Client: What surface of the target does this antibody Fv cover?

Consultant: A patch of loops and neighbouring helices on a DUF2511 domain-containing protein from Pseudomonas, where hydrophobic and charged side chains mix. All structures and binding outcomes here are predictions, with no experiment behind them.

Client: Here is the target: MLKEMVGTGLLLAAFALVGCSGQDEGKEVSAKDFGDDWPFTVSSVQLFCEPNPPKAFMKAPDGSFYALNASAKRFAQQRGWLEVKRVLKPSRWIEGVPADYLTISQQAIELCPQS

And the starting Fv: VH: EVQLVESGGGLIQPGGSLRLSCVVSGFDIDDSGISWIRQAPGKGLEWVSVIHFVGVTLYADSVKGRFTISRDSSQNTLYLQMNSLRAEDTAVYYCARLYGRNYAWGQGTLVTVSS VL: DIQMTQSPSPLSASVGDRVTITCQASQDVRKFVNWYQQKPGKAPKLLIHDASKLQAGVPSRFSGSGSGTDFTFTISSLQPEDIATYYCQQHLSFPLTFGGGTKVEIK

Structure prediction before any mutation:
């Protein structure tokens, strides 16, 4: 029930510690809740925030993680976070430009303690 | 807290130039689209220009070829270079984030174009 | 460009009155209409987004409805602090365009 973090229970032995600060289930957000404003090519994601500085990131259904703000992008190689452009829809406003996802990024940032 | 602070307005003669600045705090300007909106005295609101987070720019027809929107990521500052100014450009100029649901406006800077 | 035609302008009402402002788009904008309140000397404040969604912290006496070309903004019981100019704005496509504004005054 309250399982030891078995998926991350191997964490002390391996890469499982990578997600310690954000390893629990993140905040689920989905296309259903956002309608036409949903920016991603996947139907739902889990949002996370790693503080100091606030690094917004998300987990897609396939288990991949994506950086959502400038701070997260700076740590992306170290954390294994992918470029969000890979899962962005086209903008409905501007041809050839990806959809804006700031609303989602901000919701992720809100998961961090606020200064 | 998100803040946008405009400056650079003033009195200028027709044909002159001004550069407006908008200093942004609370988010990285590279993470969102930001617009300039203007309001002539006693009149309504008019969208002027936007820079998308990937750097693509759009302009209202009334300012194309005369105004240039740009940003300096290191200073987290948005600019509007206004050339060949006309009397009808007289307005309070706001910088505004009008993307998604995270709307934010500055308090505006007045540009007066008069002989 | 999409024109937004707003009425009435101006509007006079008494405290406690139901106030209704309408906005008509020159073409179908689906639900992509926002409503702003602007007080003299201040930047506009977003009250309603996407026709009917109330922004956080906005009093429940404000509401919006509509889709397509016809949109309605309502103040159910006008308060003295609601004296302002109200604007509709479409965000279906660039250029973003605003209605001409409705100045709400107390009789």

Numbering is sequential along each chain, not by an antibody scheme. How does heavy Asn102Asp + light Phe32Ala fare?

Consultant: It scores far below the starting sequence. Heavy Asn102 in CDR-H3 only grazes target Leu102, Thr103 and Gln106, while light Phe32 in CDR-L1 rests on target Asp36 and Arg92. The variant cannot be placed reliably, so either the lost ring or the added charge could be responsible.

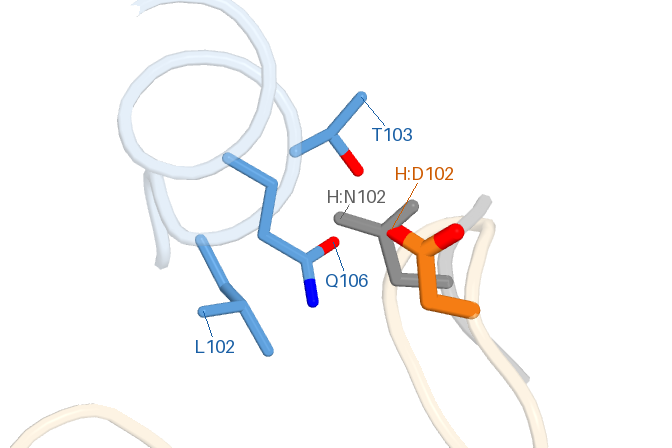
Heavy Asn102Asp near target Leu102, Thr103 and Gln106, with the old side chain gray, the new one orange and target residues blue. Only one of the repeated predictions is pictured each time, with dashes for its possible hydrogen bonds; the discussion ignores those that don't recur across predictions.

Client: What about heavy Phe53Tyr + Val56Ile, in CDR-H2?

Consultant: That is a much poorer predicted binder, with no dependable docking. Heavy Phe53 lies along target Pro98 through Tyr101, and heavy Val56 meets target Val97. A hydroxyl can be costly to bury and isoleucine needs more room, but the effects cannot be separated.

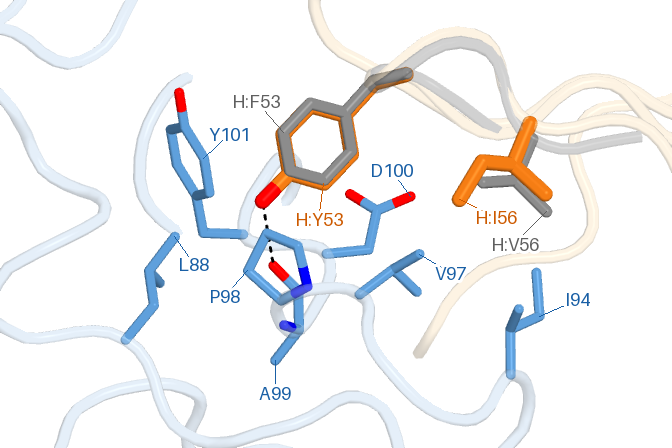
Heavy Phe53Tyr + Val56Ile beside target Leu88, Ile94 and Val97 through Tyr101.

Client: And heavy Asp31Tyr + Phe53Tyr?

Consultant: It scores far below the start. Heavy Asp31 in CDR-H1 touches target Asn69, hydrogen-bonds to the backbone of target Ala70 and forms a salt bridge with target Lys73. Tyrosine cannot keep that charge pair, though the new arrangement is uncertain and heavy Phe53Tyr may share the blame.

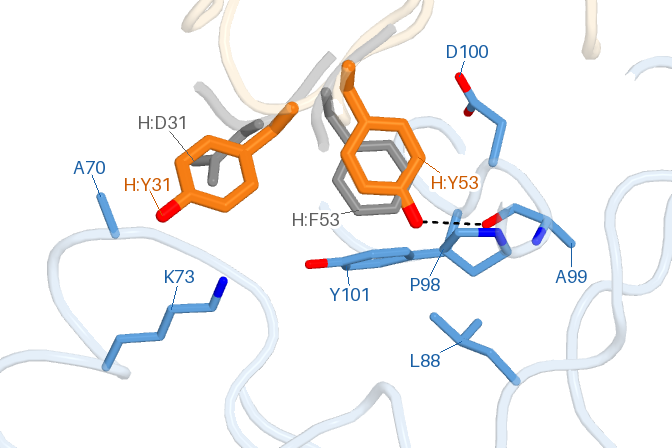
Heavy Asp31Tyr + Phe53Tyr with target Ala70, Lys73 and Pro98 through Tyr101.

Client: What does heavy Asn102Leu + light His91Val do?

Consultant: It scores above the start and becomes the parent sequence. In CDR-L3, light Val91 keeps the backbone hydrogen bonds to target Arg92 and Trp93, but loses histidine's side-chain bond to the former and packing against the latter. Heavy Leu102 finds no lasting contact, and heavy Arg101 loses its backbone bond to target Thr103. These contacts don't explain the gain.

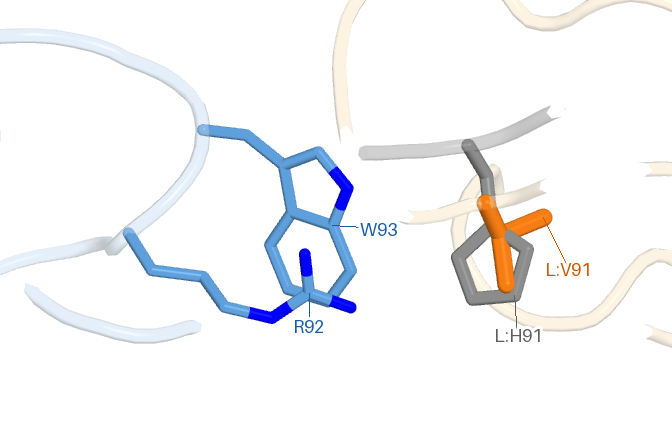
Light His91Val beside target Arg92 and Trp93.

Client: How about heavy Asp31Tyr + light Ser93Met?

Consultant: This variant falls far below the parent sequence and has no trustworthy placement. Light Ser93 has no stable target contact to lose, so suspicion falls on removing heavy Asp31's bonds to target Ala70 and Lys73.

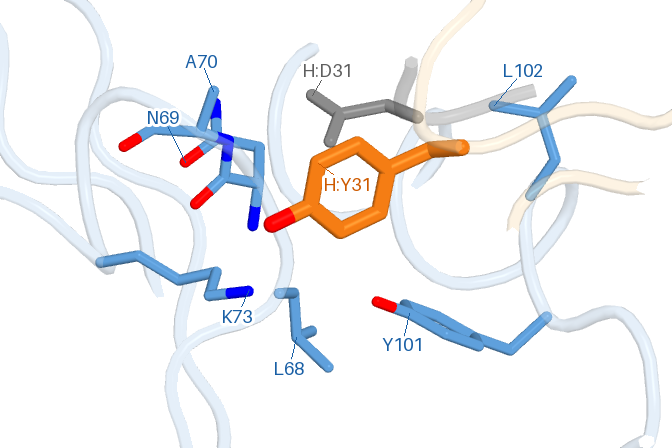
Heavy Asp31Tyr among target Asn69, Ala70 and Lys73.

Client: Heavy His52Thr + Phe53Met?

Consultant: A far poorer predicted binder, whose position is unresolved. Heavy His52 nestles against target Ile94, Val97 and Pro98 and hydrogen-bonds to that proline's backbone. Heavy Phe53 covers target Pro98, Asp100 and Tyr101. Removing both rings probably takes away the flat surfaces that fit this loop.

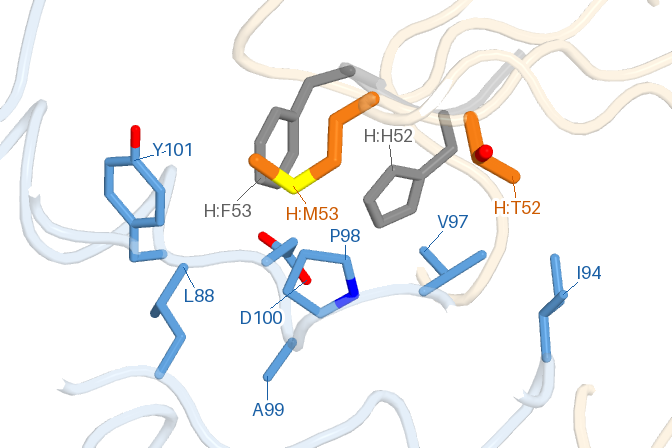
Heavy His52Thr + Phe53Met against target Ile94 and Val97 through Tyr101.

Client: What happens with heavy Val56Leu + light Leu92Met?

Consultant: It scores far below the parent sequence, without a credible docking. Heavy Val56 touches target Val97, and light Leu92 merely brushes target Arg92 and Trp93. Such modest contacts don't explain so large a drop, although both larger residues at heavy 56 appear in poorer variants.

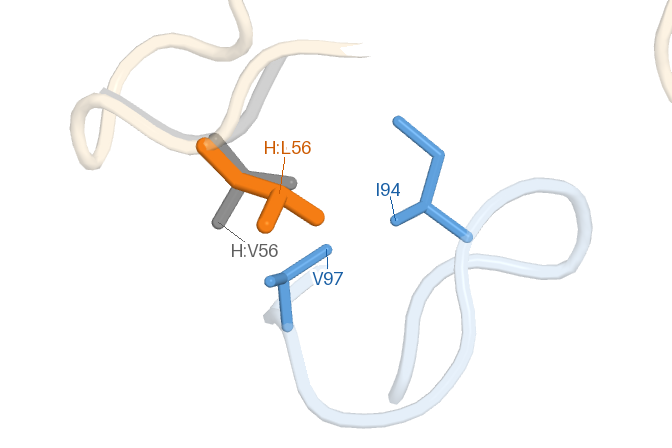
Heavy Val56Leu near target Ile94 and Val97.

Client: And heavy Tyr99Arg + light Leu92Val?

Consultant: Predicted binding is much poorer, and the new contacts are uncertain. Heavy Tyr99 in CDR-H3 leans on target Trp93, whereas light Leu92 hardly reaches the target. Trading an aromatic ring for a flexible, charged side chain seems the likelier cause.

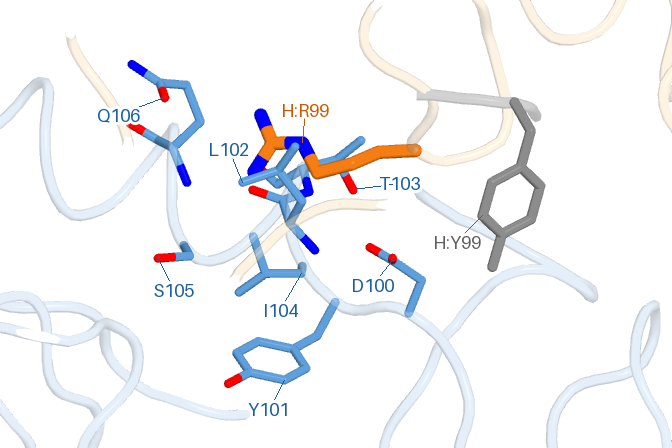
Heavy Tyr99Arg, laid onto the earlier design's pose, near target Asp100 through Gln106.

Client: Where does heavy Ser32Leu + Leu98Ile land?

Consultant: Far below the parent sequence. Heavy 32 touches target Leu102 either way, but heavy Ile98 gives up leucine's contacts with target Asp100 and Leu102, and heavy His52 stops packing against target Pro98. Heavy Arg97 gains a salt bridge to target Asp100 and heavy Arg101 engages target Phe34, apparently without compensating. Added bulk or altered branching may disturb the fit.

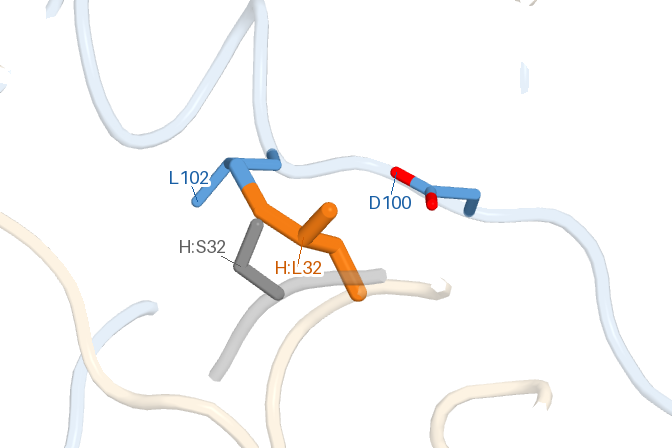
Heavy Ser32Leu beside target Asp100 and Leu102.

Client: What of heavy Tyr99Trp + Arg101Ala?

Consultant: It is a much poorer predicted binder. Heavy 99 leaves target Trp93 for target Phe34, Asp37, Asp100 and Thr103, bonding to the Asp100 backbone, while heavy Leu98 takes over at Trp93. Heavy 101 has no persistent contact before or after. The larger ring may seat the loop less favorably, but the contacts give no clear reason.

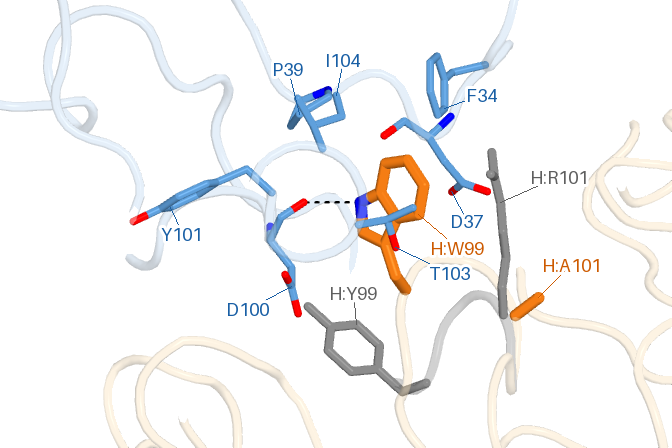
Heavy Tyr99Trp + Arg101Ala near target Phe34, Asp37, Asp100 and Thr103, with the old binder laid onto the new pose.

Client: Heavy Leu58Lys + light Phe32Leu?

Consultant: That scores below the parent sequence. Lysine at heavy 58 loses leucine's hydrophobic contact with target Ile94, a plausible cost. Light Leu32 still meets target Arg92, though without an aromatic face to offer it.

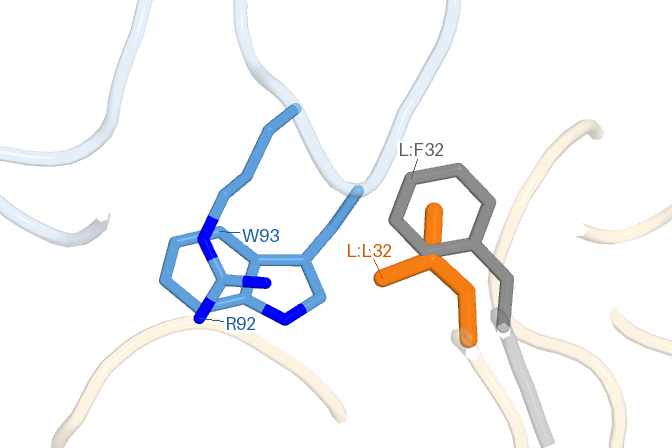
Light Phe32Leu near target Arg92 and Trp93, with the old binder laid onto the new pose.

Client: How does heavy Ser32Ala + light Val91His do?

Consultant: It is a better predicted binder and becomes the parent sequence, retaining heavy Leu102. The restored light His91 regains its side-chain hydrogen bond to target Arg92. Heavy Ala32 only skims target Asp100 and Leu102, where serine pressed on the leucine. Meanwhile heavy Arg97 gains a salt bridge to target Asp100, and heavy Arg101 touches target Phe34 and bonds through its backbone to target Thr103. Either substitution could be helping the loops settle.

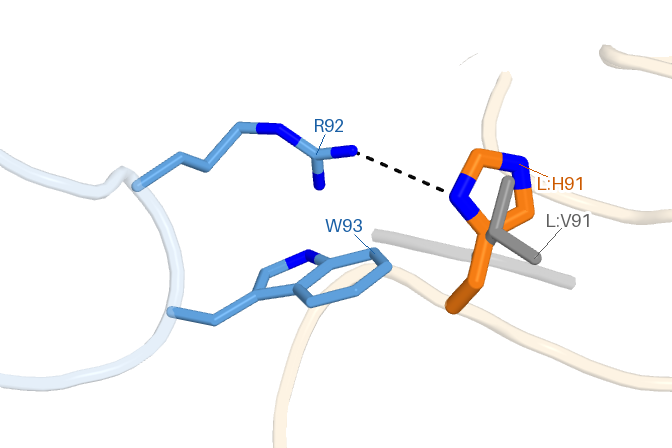
Light Val91His beside target Arg92 and Trp93.

Client: And heavy Leu58Ile + Leu102Pro?

Consultant: It scores about level with the parent sequence, which stays. Heavy Ile58 preserves the contact with target Ile94. Heavy Pro102 still touches target Leu102 but loses the contact with target Gln106 and the backbone bond to target Thr103, consistent with proline's missing amide hydrogen. Heavy Arg101 gains a backbone-to-backbone bond with that threonine while losing its packing against target Phe34 and salt bridge to target Asp37, and light Lys31 reaches target Asp36. The changes may cancel.

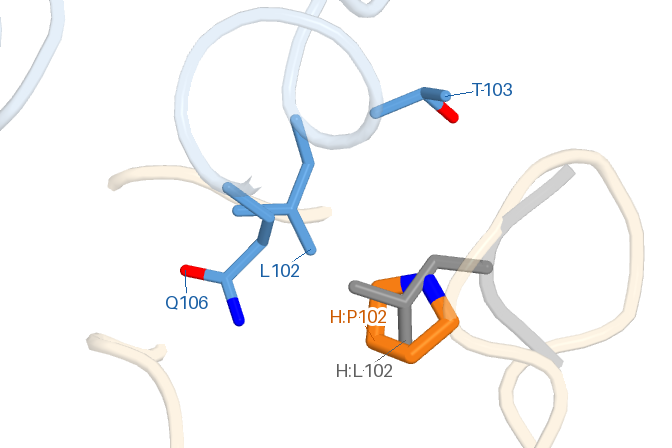
Heavy Leu102Pro with target Leu102, Thr103 and Gln106.

Client: What about heavy Phe53Trp + Tyr99Phe?

Consultant: This variant scores above the parent sequence and replaces it. Heavy Trp53 keeps target Pro98, Asp100 and Tyr101, extends to target Leu88 and hydrogen-bonds to the backbone of target Ala99. Heavy Phe99 holds target Trp93 and Asp100 as tyrosine does, suggesting the hydroxyl is dispensable. Heavy Arg101 and light Lys31 add packing against target Asp37 and Asp36, respectively. Tryptophan's broader ring and NH donor are an appealing explanation, but neither substitution is tested alone.

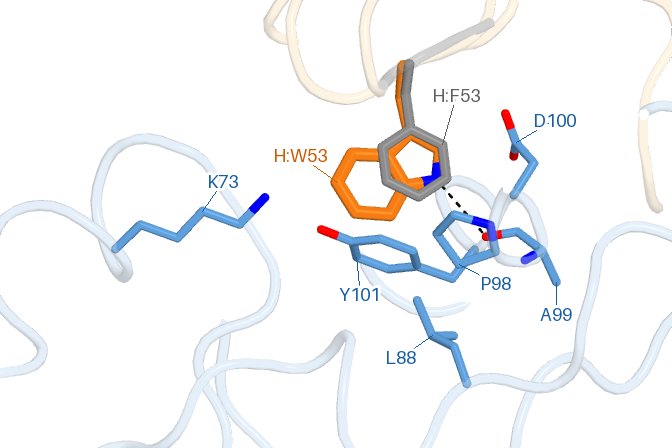
Heavy Phe53Trp among target Leu88 and Pro98 through Tyr101.

Client: How does heavy Phe27Ile + light Phe32Tyr compare?

Consultant: It is a comparable predicted binder and is not carried forward. Heavy Ile27 in CDR-H1 keeps target Leu102 and adds target Gln106. Light Tyr32 stays against target Asp36 and Arg92 and adds a hydrogen bond to the aspartate. Possibly offsetting this, heavy Asp31 loses its salt bridge to target Lys73, heavy Arg101 its packing against target Thr103, and light Lys31 its packing against target Asp36.

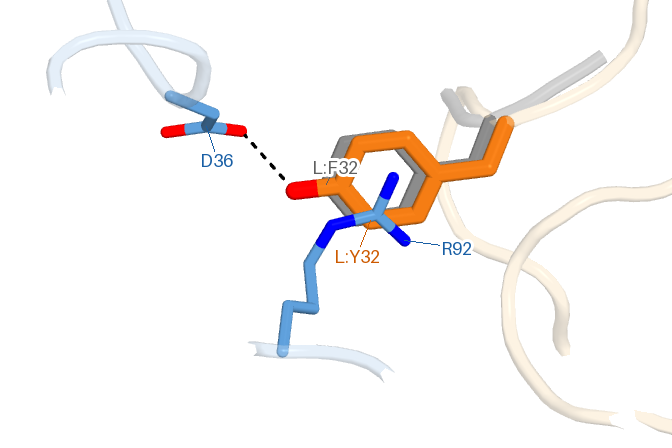
Light Phe32Tyr beside target Asp36 and Arg92.

Client: Which design comes out best overall?

Consultant: The one with heavy Ser32Ala + Phe53Trp + Tyr99Phe + Asn102Leu and the original light chain. It scores far above the start, with a confidently predicted interface.

Its sequence is: VH: EVQLVESGGGLIQPGGSLRLSCVVSGFDIDDAGISWIRQAPGKGLEWVSVIHWVGVTLYADSVKGRFTISRDSSQNTLYLQMNSLRAEDTAVYYCARLFGRLYAWGQGTLVTVSS VL: DIQMTQSPSPLSASVGDRVTITCQASQDVRKFVNWYQQKPGKAPKLLIHDASKLQAGVPSRFSGSGSGTDFTFTISSLQPEDIATYYCQQHLSFPLTFGGGTKVEIK

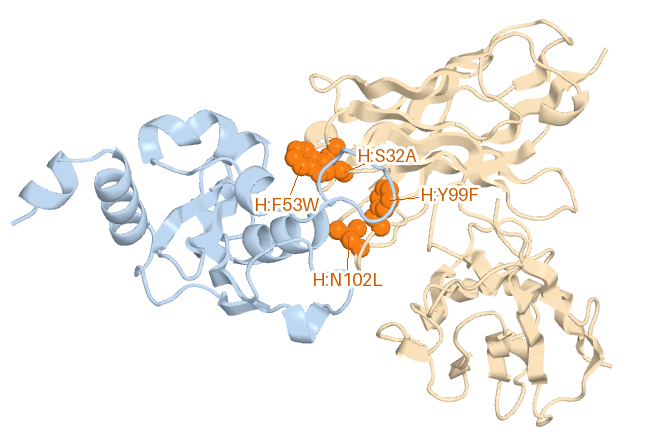
The final complex, with the target pale blue, the binder pale orange and side chains that differ from the start as orange spheres.

Client: So what does this target want from a binder?

Consultant: The predictions favor rings and compact hydrophobic side chains along the target loop from Arg92 to Tyr101. Heavy His52 and Trp53 combine packing with bonds to its backbone, heavy Val54, Val56 and Leu58 cover target Val97 and Ile94, and heavy Phe99 and light Phe94 meet target Trp93. Light His91 and a phenylalanine or tyrosine at light 32 engage target Arg92. Near target Leu102, a small heavy 32 and a nonpolar heavy 102 appear to suit.

They also favor complementary charges: heavy Asp31 for target Lys73, heavy Arg97 for target Asp100, heavy Arg101 for target Asp37, and light Arg30 and Lys31 for target Asp36.

Because substitutions come in pairs, the cautions are tentative. In the heavy chain, the predictions argue against tyrosine at 31, leucine at 32, threonine at 52, tyrosine or methionine at 53, enlarging 56, lysine at 58, isoleucine at 98, and arginine or tryptophan at 99. In the light chain, they argue against losing the ring at 32.